# Reshaping a nanobody against 2-iminobutanoate/2-iminopropanoate deaminase

A phenylalanine projects from a helix of 2-iminobutanoate/2-iminopropanoate deaminase, an enzyme from Pseudomonadota. Its ring marks the site our nanobody covers, with acidic residues along the same helix and a strand nearby.

The target sequence: MTTPHLSPSLRADNLVFTSGQLAFDETGVINGDIGEQTRVVIARLQQVLRPHGLDLQDIVKTTVFITNSDDFLAFNEAYAQAFGAHKPTRSTVIAGLAATNALVEIEAIAQVRI

The starting nanobody: EVQLVESGGGLVQPGGSLTLSCAASGSPISIYIMAWYRQAPGKKRELVAGISKRDKTKYMDSVKGRFTISRDNAKNSVYLQMNSLRAEDTAVYYCAAILLAPDSSEYEYWGQGTLVTVSS

In silico complex, binder last:
């Protein structure tokens, strides 16, 4: 097996760009319904931002891929719970995902604190 | 764009039933994800029930088995049948229409709300 040719995140000027996050558990498997997967994905965004001294409140844009529009309401409930009062700009797109069992993928752009 | 008008709210005793209606105009509801939300005093607005463009339904746990969402595309209307009502169901109920446009834009349209009071 080879390591993927990507960085989990990269800083460019005052912005940090993340790779798309999927709901992999500690064993490398994606399980659970859209709500469970959304919570895991957002927790992984937090992890990826932490080395930059940033958190979810620093995200200014999310791009969300869900595989089925039937999942939108449940996705949105879990997403809103995780972000709370903070509302990044957002695009939500219906798309196939390459990872087995994946229902959702989220990438983010965050702003470095001054 | 779509305009939504809810009706059917009112005062009902615990254990009673109500049917909420959401009449849509300006656009066919067949292109939207339709949902009912509610907001009790001092609480955040929460999803109660939703129905996809393909008639797949979603319910919050506390209303499963008691509430039924349906839609009638011919009448351009969405309904929430509420049975076995409890005091905790007291809230303003809102109808929402959600469009995930091909260009990744998200549009949300909301009605004005209808009050449901469950009280003995």
């Amino acid at each position: 097996m080879t390591t993927p040719h990507l960085s989990p995140s990269l800083r460019a000027d005052n912005l940090v760009f993340t790779s798309g996050q999927l709901a992999f558990d500690e064993t490398g498997v994606i399980n659970g319904d859209i709500g469970e997967q959304t919570r895991v994905v957002i927790a992984r965004l937090q992890q990826v931002l932490r080395p930059h001294g940033l958190d979810l409140q620093d995200i200014v844009k999310t791009t969300v891929f869900i595989t089925n529009s039937d999942d939108f309401l449940a996705f949105n409930e879990a997403y809103a719970q995780a972000f709370g009062a903070h509302k990044p700009t957002r695009s939500t797109v219906i798309a196939g995902l390459a990872a087995t069992n994946a229902l959702v993928e989220i990438e983010a752009i965050a702003q470095v604190r001054i | 764009e779509v305009q939504l008008v809810e009706s059917g709210g009112g005062l009902v005793q615990p254990g009673g039933s109500l049917t909420l209606s959401c009449a849509a105009s300006g656009s066919p509801i067949s292109i939207y994800i339709m949902a009912w939300y509610r907001q009790a005093p001092g609480k955040k607005r929460e999803l109660v029930a939703g129905i996809s463009k393909r008639d797949k339904t979603k319910y919050m746990d506390s209303v499963k088995g008691r509430f039924t969402i349906s839609r009638d595309n011919a009448k351009n209307s969405v309904y929430l049948q509420m049975n076995s009502l409890r005091a905790e169901d007291t809230a303003v109920y809102y109808c929402a229409a959600i469009l995930l446009a091909p260009d990744s834009s998200e549009y949300e349209y909301w009605g004005q709300g209808t009050l449901v009071t469950v009280s003995s």

Structures and effects on binding alike are computed rather than measured, reflecting how a prediction rates each interface.

At the start, the binder's Ile33, Ile98 and Leu100 surround target Phe72. Its CDR2 loop meets target Asn68, Asp70 and Ala74, while CDR3 reaches Arg90 and Thr92 on the strand. Each mutant carries substitutions in the binder and is built on the best design so far.

## 1. Glu106 to Gln

According to the prediction, the Glu106 to Gln mutant binds far worse than the starting design. In CDR3, Glu106 forms a salt bridge with target Arg90 and hydrogen bonds with target Thr92, including its backbone. Glutamine has a similar shape but yields no reliable complex, which suggests that the charge matters. We keep glutamate.

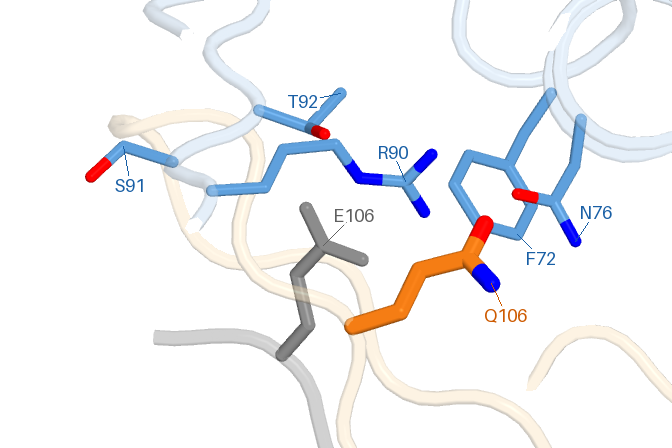
Glu106 to Gln, overlaid on the earlier pose, with the old side chain gray, the new one orange and target residues, including Arg90 and Thr92, blue. Throughout, dashed lines are the polar contacts of just the one model drawn; some don't hold up in repeat predictions, and the text doesn't count them.

## 2. Ser104 to Gly

The Ser104 to Gly mutant's affinity is estimated to be far higher than that of the starting design. Serine in CDR3 only grazes target Ser91, Thr92 and Val93, whereas glycine makes a backbone-to-backbone hydrogen bond with Thr92. Binder Glu106 gives up its bond to that backbone and gains contact with target Phe72. Removing the side chain probably lets the loop settle against the strand. We carry Gly104 forward.

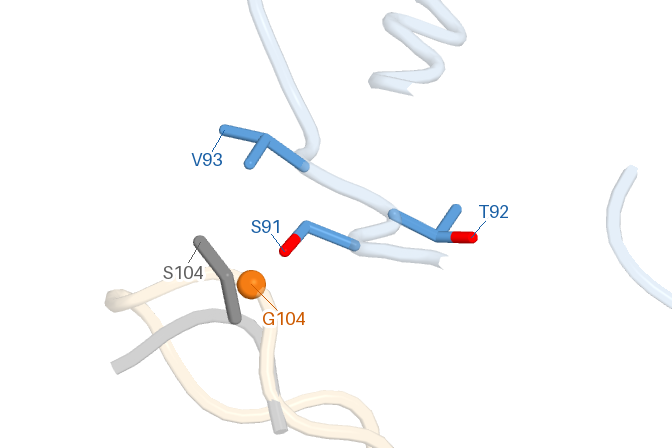
Ser104 to Gly beside target Ser91, Thr92 and Val93.

## 3. Lys58 to Met and Glu106 to Trp

With Lys58 to Met and Glu106 to Trp, the nanobody is expected to bind less readily than the best design so far. Methionine in CDR2 preserves lysine's packing against target Leu73 and Ala74. Tryptophan rests on target Phe72 and Arg90, but the salt bridge to Arg90 and hydrogen bond to Thr92 disappear. That loss may outweigh a new salt bridge from binder Lys56 to target Asp71. Neither substitution is kept.

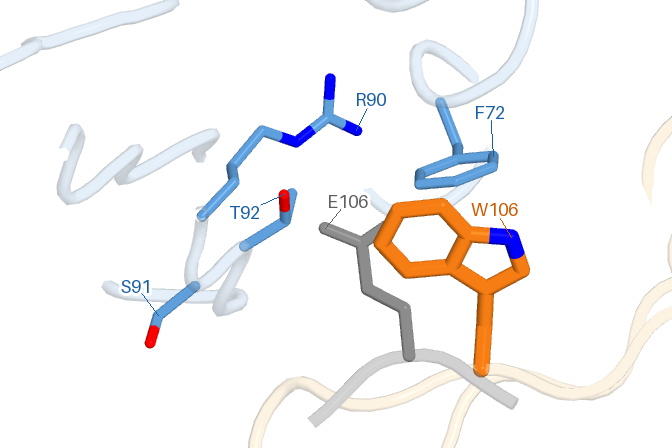
Glu106 to Trp among target Phe72, Arg90 and Thr92.

## 4. Glu106 to Tyr

After Glu106 to Tyr, predicted binding deteriorates sharply. No dependable bound arrangement emerges. Tyrosine offers a ring and a hydroxyl, but apparently neither replaces a negative charge beside target Arg90.

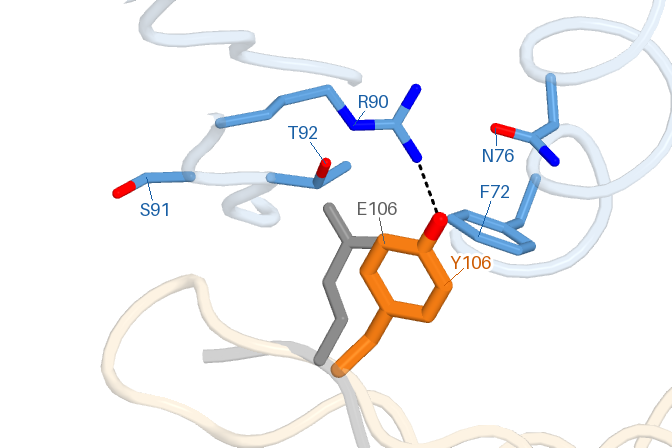
Glu106 to Tyr near target Phe72, Asn76, Arg90 and Thr92.

## 5. Asp103 to Trp and Glu106 to Gln

The mutant combining Asp103 to Trp and Glu106 to Gln is predicted to bind far worse than the best design so far. Asp103 in CDR3 only brushes target Val93, and the new contacts are uncertain. Gln106 is already damaging alone in the starting design, so we learn little about Trp103.

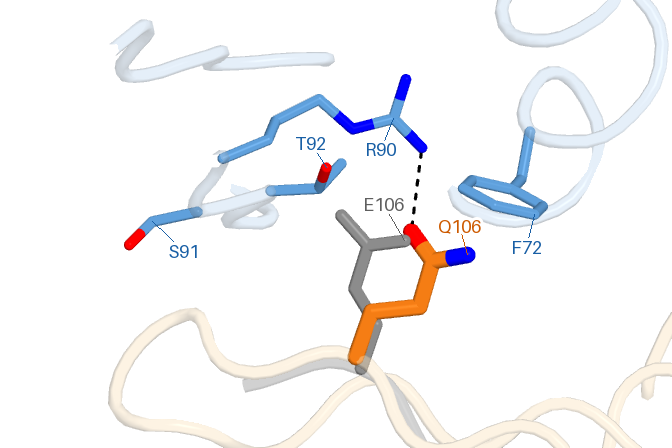
Glu106 to Gln facing target Phe72, Arg90 and Thr92.

## 6. Arg54 to Asn and Gly104 to Lys

With Arg54 to Asn and Gly104 to Lys, estimated affinity is far lower than that of the best design so far. Arg54 in CDR2 hydrogen bonds to target Asn68 and pairs with Asp70, while Gly104 lies against the target strand. The mutant cannot be placed reliably. Lost charge pairing, crowding at the strand or both could be responsible.

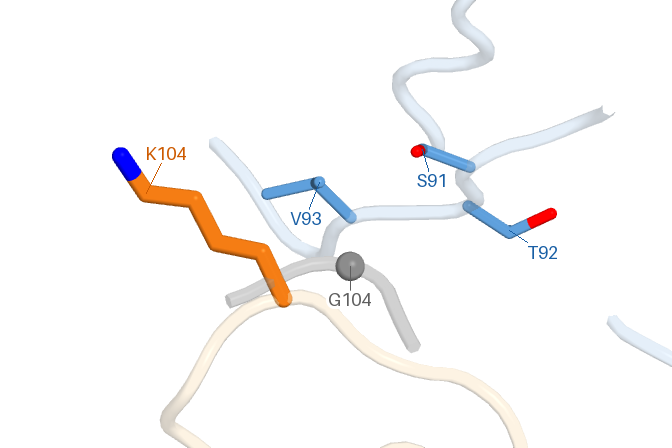
Gly104 to Lys alongside target Ser91, Thr92 and Val93.

## 7. Arg54 to Trp

Carrying Arg54 to Trp, the nanobody is expected to bind much less readily. No trustworthy complex shows where the ring goes, but a neutral tryptophan cannot reproduce arginine's salt bridge with target Asp70, a likely cause of the drop.

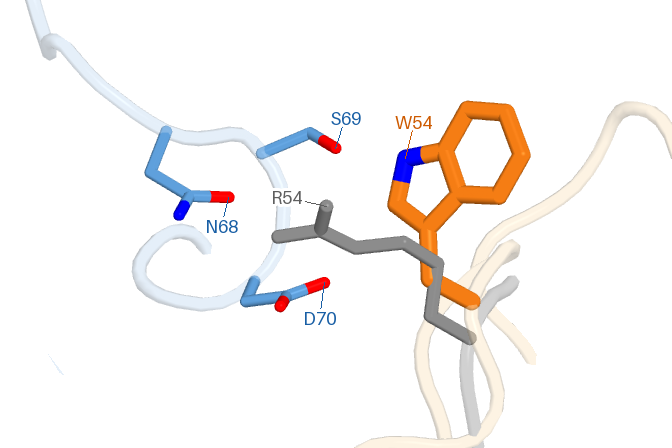
Arg54 to Trp near target Asn68, Ser69 and Asp70.

## 8. Ser52 to Asp

Modelled binding after Ser52 to Asp deteriorates greatly. The small CDR2 serine sits against target Asp70 and hydrogen bonds to it. Aspartate would bring like charges together, and their repulsion plausibly explains why the mutant finds no convincing fit.

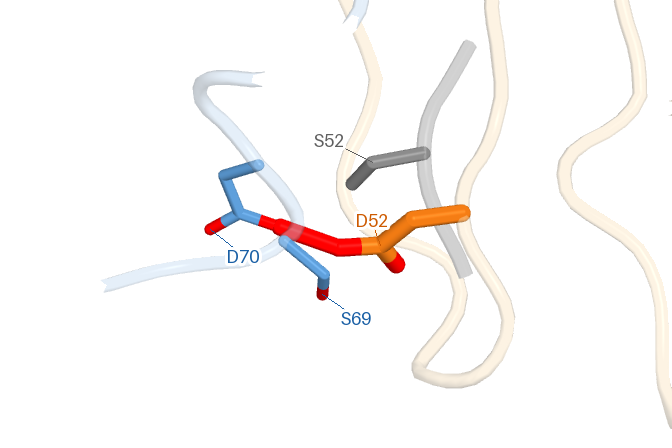
Ser52 to Asp beside target Ser69 and Asp70.

## 9. Lys58 to His

According to the prediction, the Lys58 to His mutant binds about as well as the best design so far. Histidine retains the packing against target Leu73 and Ala74 and adds a hydrogen bond to Glu77, while binder Leu47 gains contact with Leu73. The extra contacts bring no evident benefit, perhaps because the new bond merely replaces one with water. Lys58 stays.

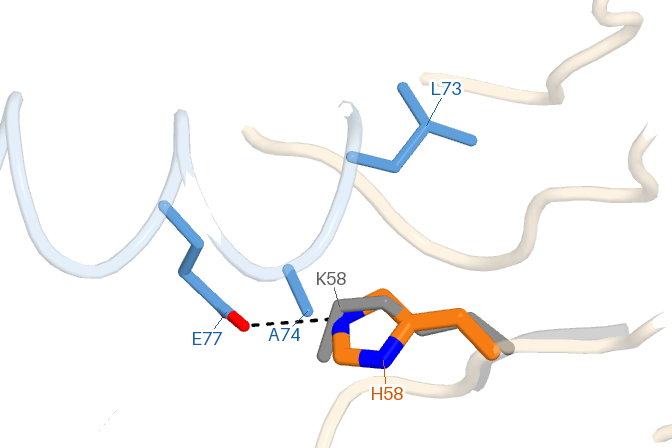
Lys58 to His with target Leu73, Ala74 and Glu77.

## 10. Ser52 to His and Glu106 to Gln

For Ser52 to His with Glu106 to Gln, affinity is estimated to be far below that of the best design so far. The pair alters the partners of target Asp70 and Arg90 at once, leaving the complex unresolved. Neutralizing Glu106 could suffice, so histidine's share is unknown.

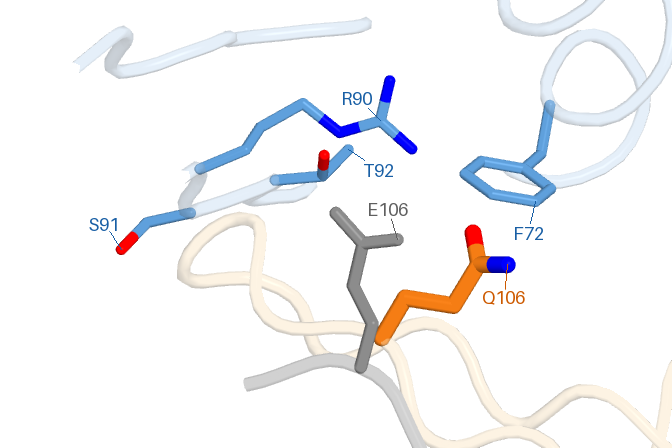
Glu106 to Gln, overlaid on the earlier pose, near target Phe72, Arg90 and Thr92.

## 11. Leu100 to Trp and Asp103 to Gly

Given Leu100 to Trp and Asp103 to Gly, the nanobody is predicted to bind far less readily. In CDR3, Leu100 leans on target Phe72 and Asp103 skims Val93, but their replacements cannot be located with confidence. Tryptophan may be too bulky, or glycine may loosen the loop; this mutant cannot separate the two.

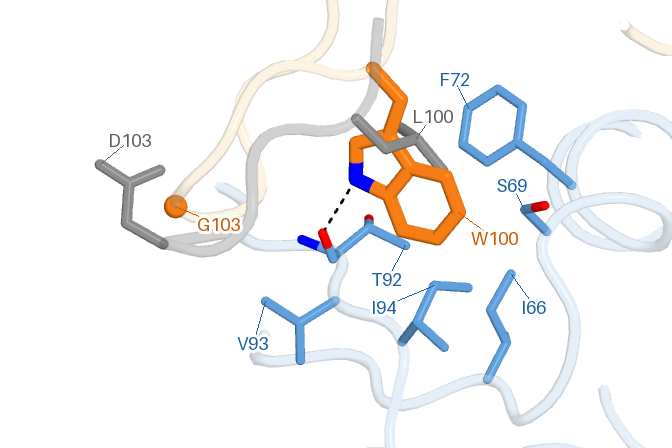
Leu100 to Trp and Asp103 to Gly near target Phe72, Thr92, Val93 and Ile94.

## 12. Glu106 to Leu

Following Glu106 to Leu, computed binding falls steeply. There is no credible bound structure. Leucine could in principle touch target Phe72, but its side chain can neither pair with Arg90 nor hydrogen bond to Thr92. As with glutamine, tryptophan and tyrosine, the missing carboxylate seems to be the cost.

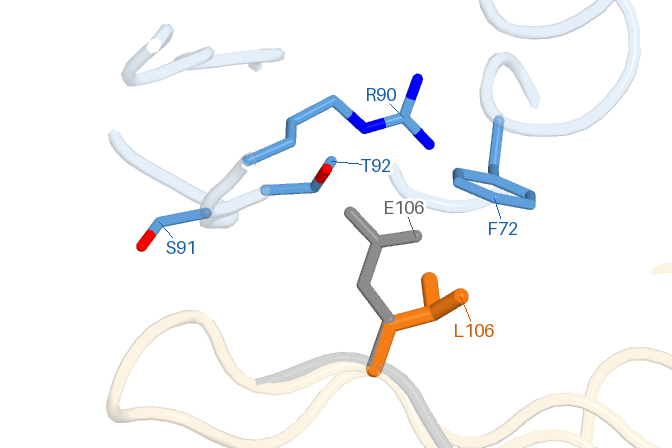
Glu106 to Leu among target Phe72, Arg90 and Thr92.

## 13. Gly50 to Val

The Gly50 to Val mutant is predicted to bind far worse than the best design so far. Gly50 in CDR2 makes only glancing contact with target Leu73. Valine might seem a natural partner for leucine, yet no stable placement is predicted. There may simply be no room for its side chain.

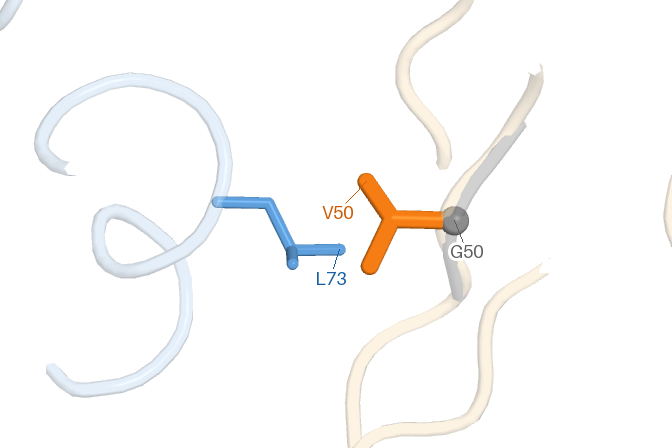
Gly50 to Val, overlaid on the earlier pose, beside target Leu73.

## 14. Gly50 to Asp

The Gly50 to Asp mutant's estimated affinity is far lower than that of the best design so far. Its position on the target is uncertain, but aspartate would bring bulk and charge toward target Leu73. With both a hydrophobic and an acidic replacement disfavored, glycine's size or backbone freedom probably matters.

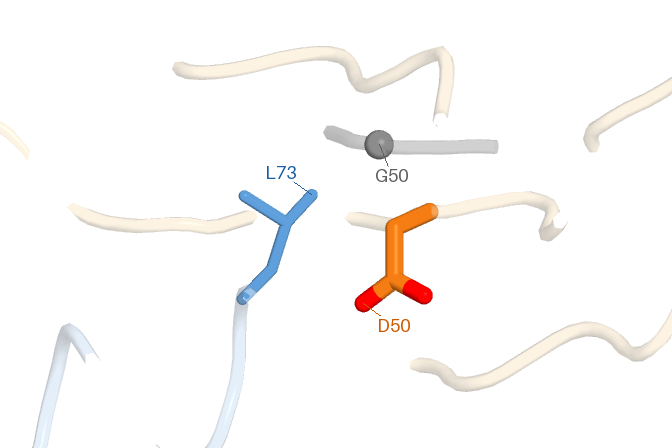
Gly50 to Asp beside target Leu73.

## 15. Gly104 to Asn

With Gly104 to Asn, the nanobody is expected to bind much less readily. Glycine's backbone bond to target Thr92 gives way to an ill-defined interface. Together with the serine and lysine versions, this suggests that side chains here hinder a close approach to the strand.

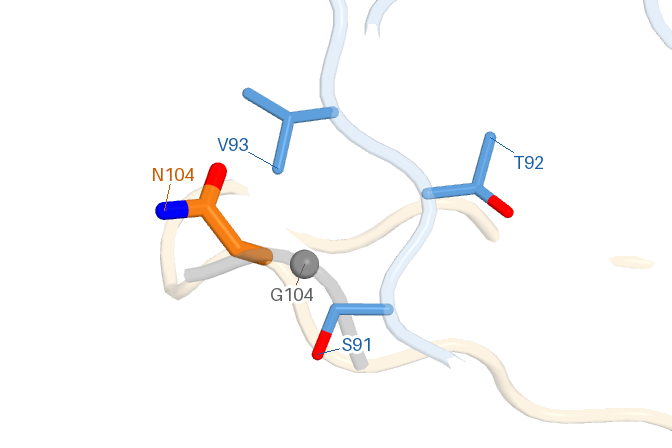
Gly104 to Asn alongside target Ser91, Thr92 and Val93.

## 16. Ile33 to Trp and Lys58 to Phe

After Ile33 to Trp and Lys58 to Phe, predicted binding deteriorates severely. Ile33 in CDR1 nestles against target Phe72 and Leu73, and Lys58 against Leu73 and Ala74. The new contacts cannot be read reliably. Since position 58 accepts histidine's ring, crowding at 33 is the likelier cause, though it is not tested alone.

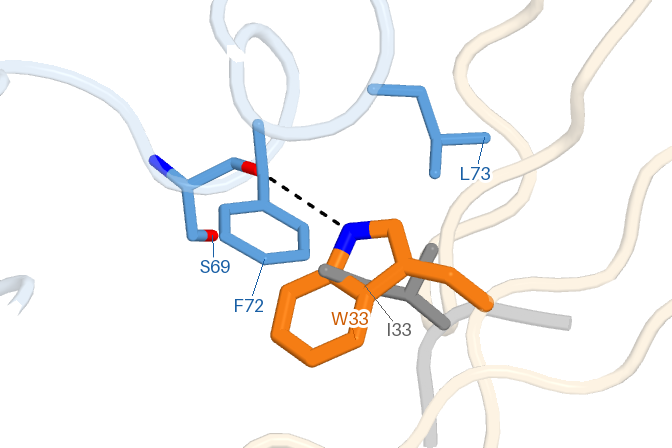
Ile33 to Trp near target Ser69, Phe72 and Leu73.

## 17. Asp55 to Gly and Lys58 to Tyr

According to the prediction, the mutant with Asp55 to Gly and Lys58 to Tyr binds better than the best design so far. Position 55 in CDR2 has no lasting target contact in either form. Tyrosine lies against target Ala74 and Glu77, where lysine meets Leu73 and Ala74, and binder Lys56 gains a salt bridge with target Asp71. The ring may suit the helix surface, or removing an aspartate may ease the approach to an acidic patch. We carry both forward without knowing which helps.

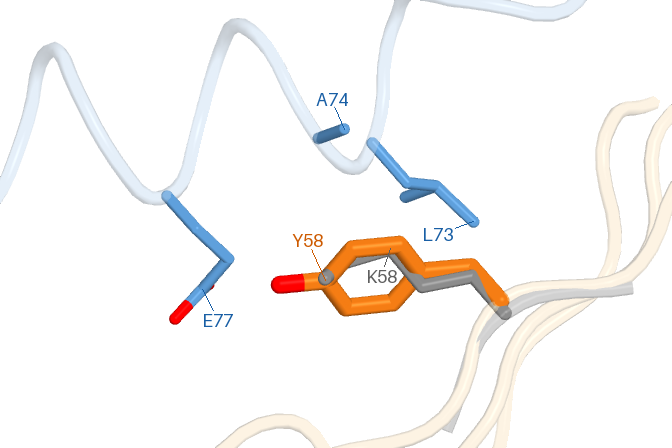
Lys58 to Tyr with target Leu73, Ala74 and Glu77.

## 18. Glu108 to Trp

The Glu108 to Trp mutant's affinity is estimated to be higher than that of the best design so far. This CDR3 glutamate has no consistent partner on the target, whereas tryptophan reaches target Phe72. It probably extends the hydrophobic cover around that ring without sacrificing a polar contact. We keep it.

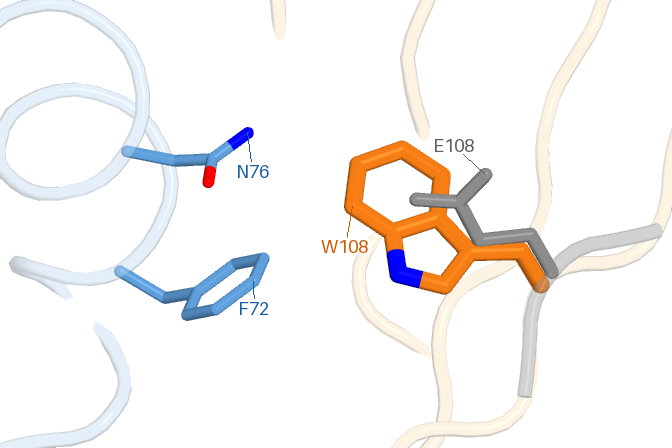
Glu108 to Trp near target Phe72 and Asn76.

## What the target wants

The best design overall carries Asp55 to Gly, Lys58 to Tyr, Ser104 to Gly and Glu108 to Trp. It is predicted to bind far better than the start, with a confidently modelled interface.

Its sequence: EVQLVESGGGLVQPGGSLTLSCAASGSPISIYIMAWYRQAPGKKRELVAGISKRGKTYYMDSVKGRFTISRDNAKNSVYLQMNSLRAEDTAVYYCAAILLAPDGSEYWYWGQGTLVTVSS

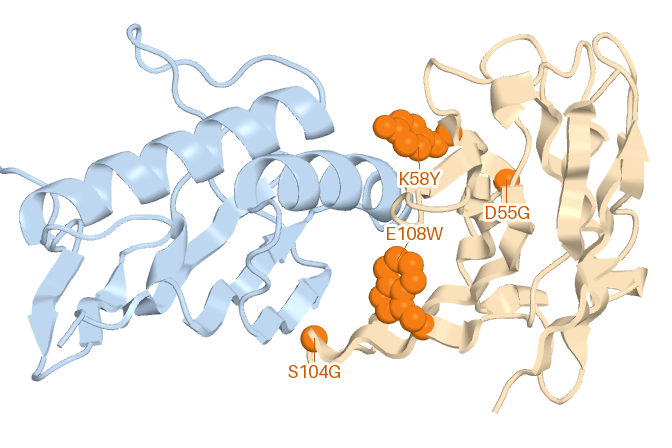
The final complex, with the target pale blue, the binder pale orange and side chains that differ from the start as orange spheres.

The predictions favor hydrophobic cover for target Phe72, supplied by binder Ile33, Ile98, Leu100 and Trp108. On one flank, they favor an acidic Glu106 for target Arg90 and Thr92, with Gly104 allowing a backbone bond to the strand. On the other, they favor a small hydroxyl at binder Ser52 and a positive Arg54 for target Asp70, with binder Lys56 reaching Asp71. Binder position 58 is more permissive, accommodating lysine, histidine or, alongside Gly55, tyrosine.

They disfavor neutralizing Glu106, replacing Arg54, putting an acid at 52 and adding side chains at 50 or 104. Tryptophan at 33 or 100 is also suspect, although each appears only in a paired substitution.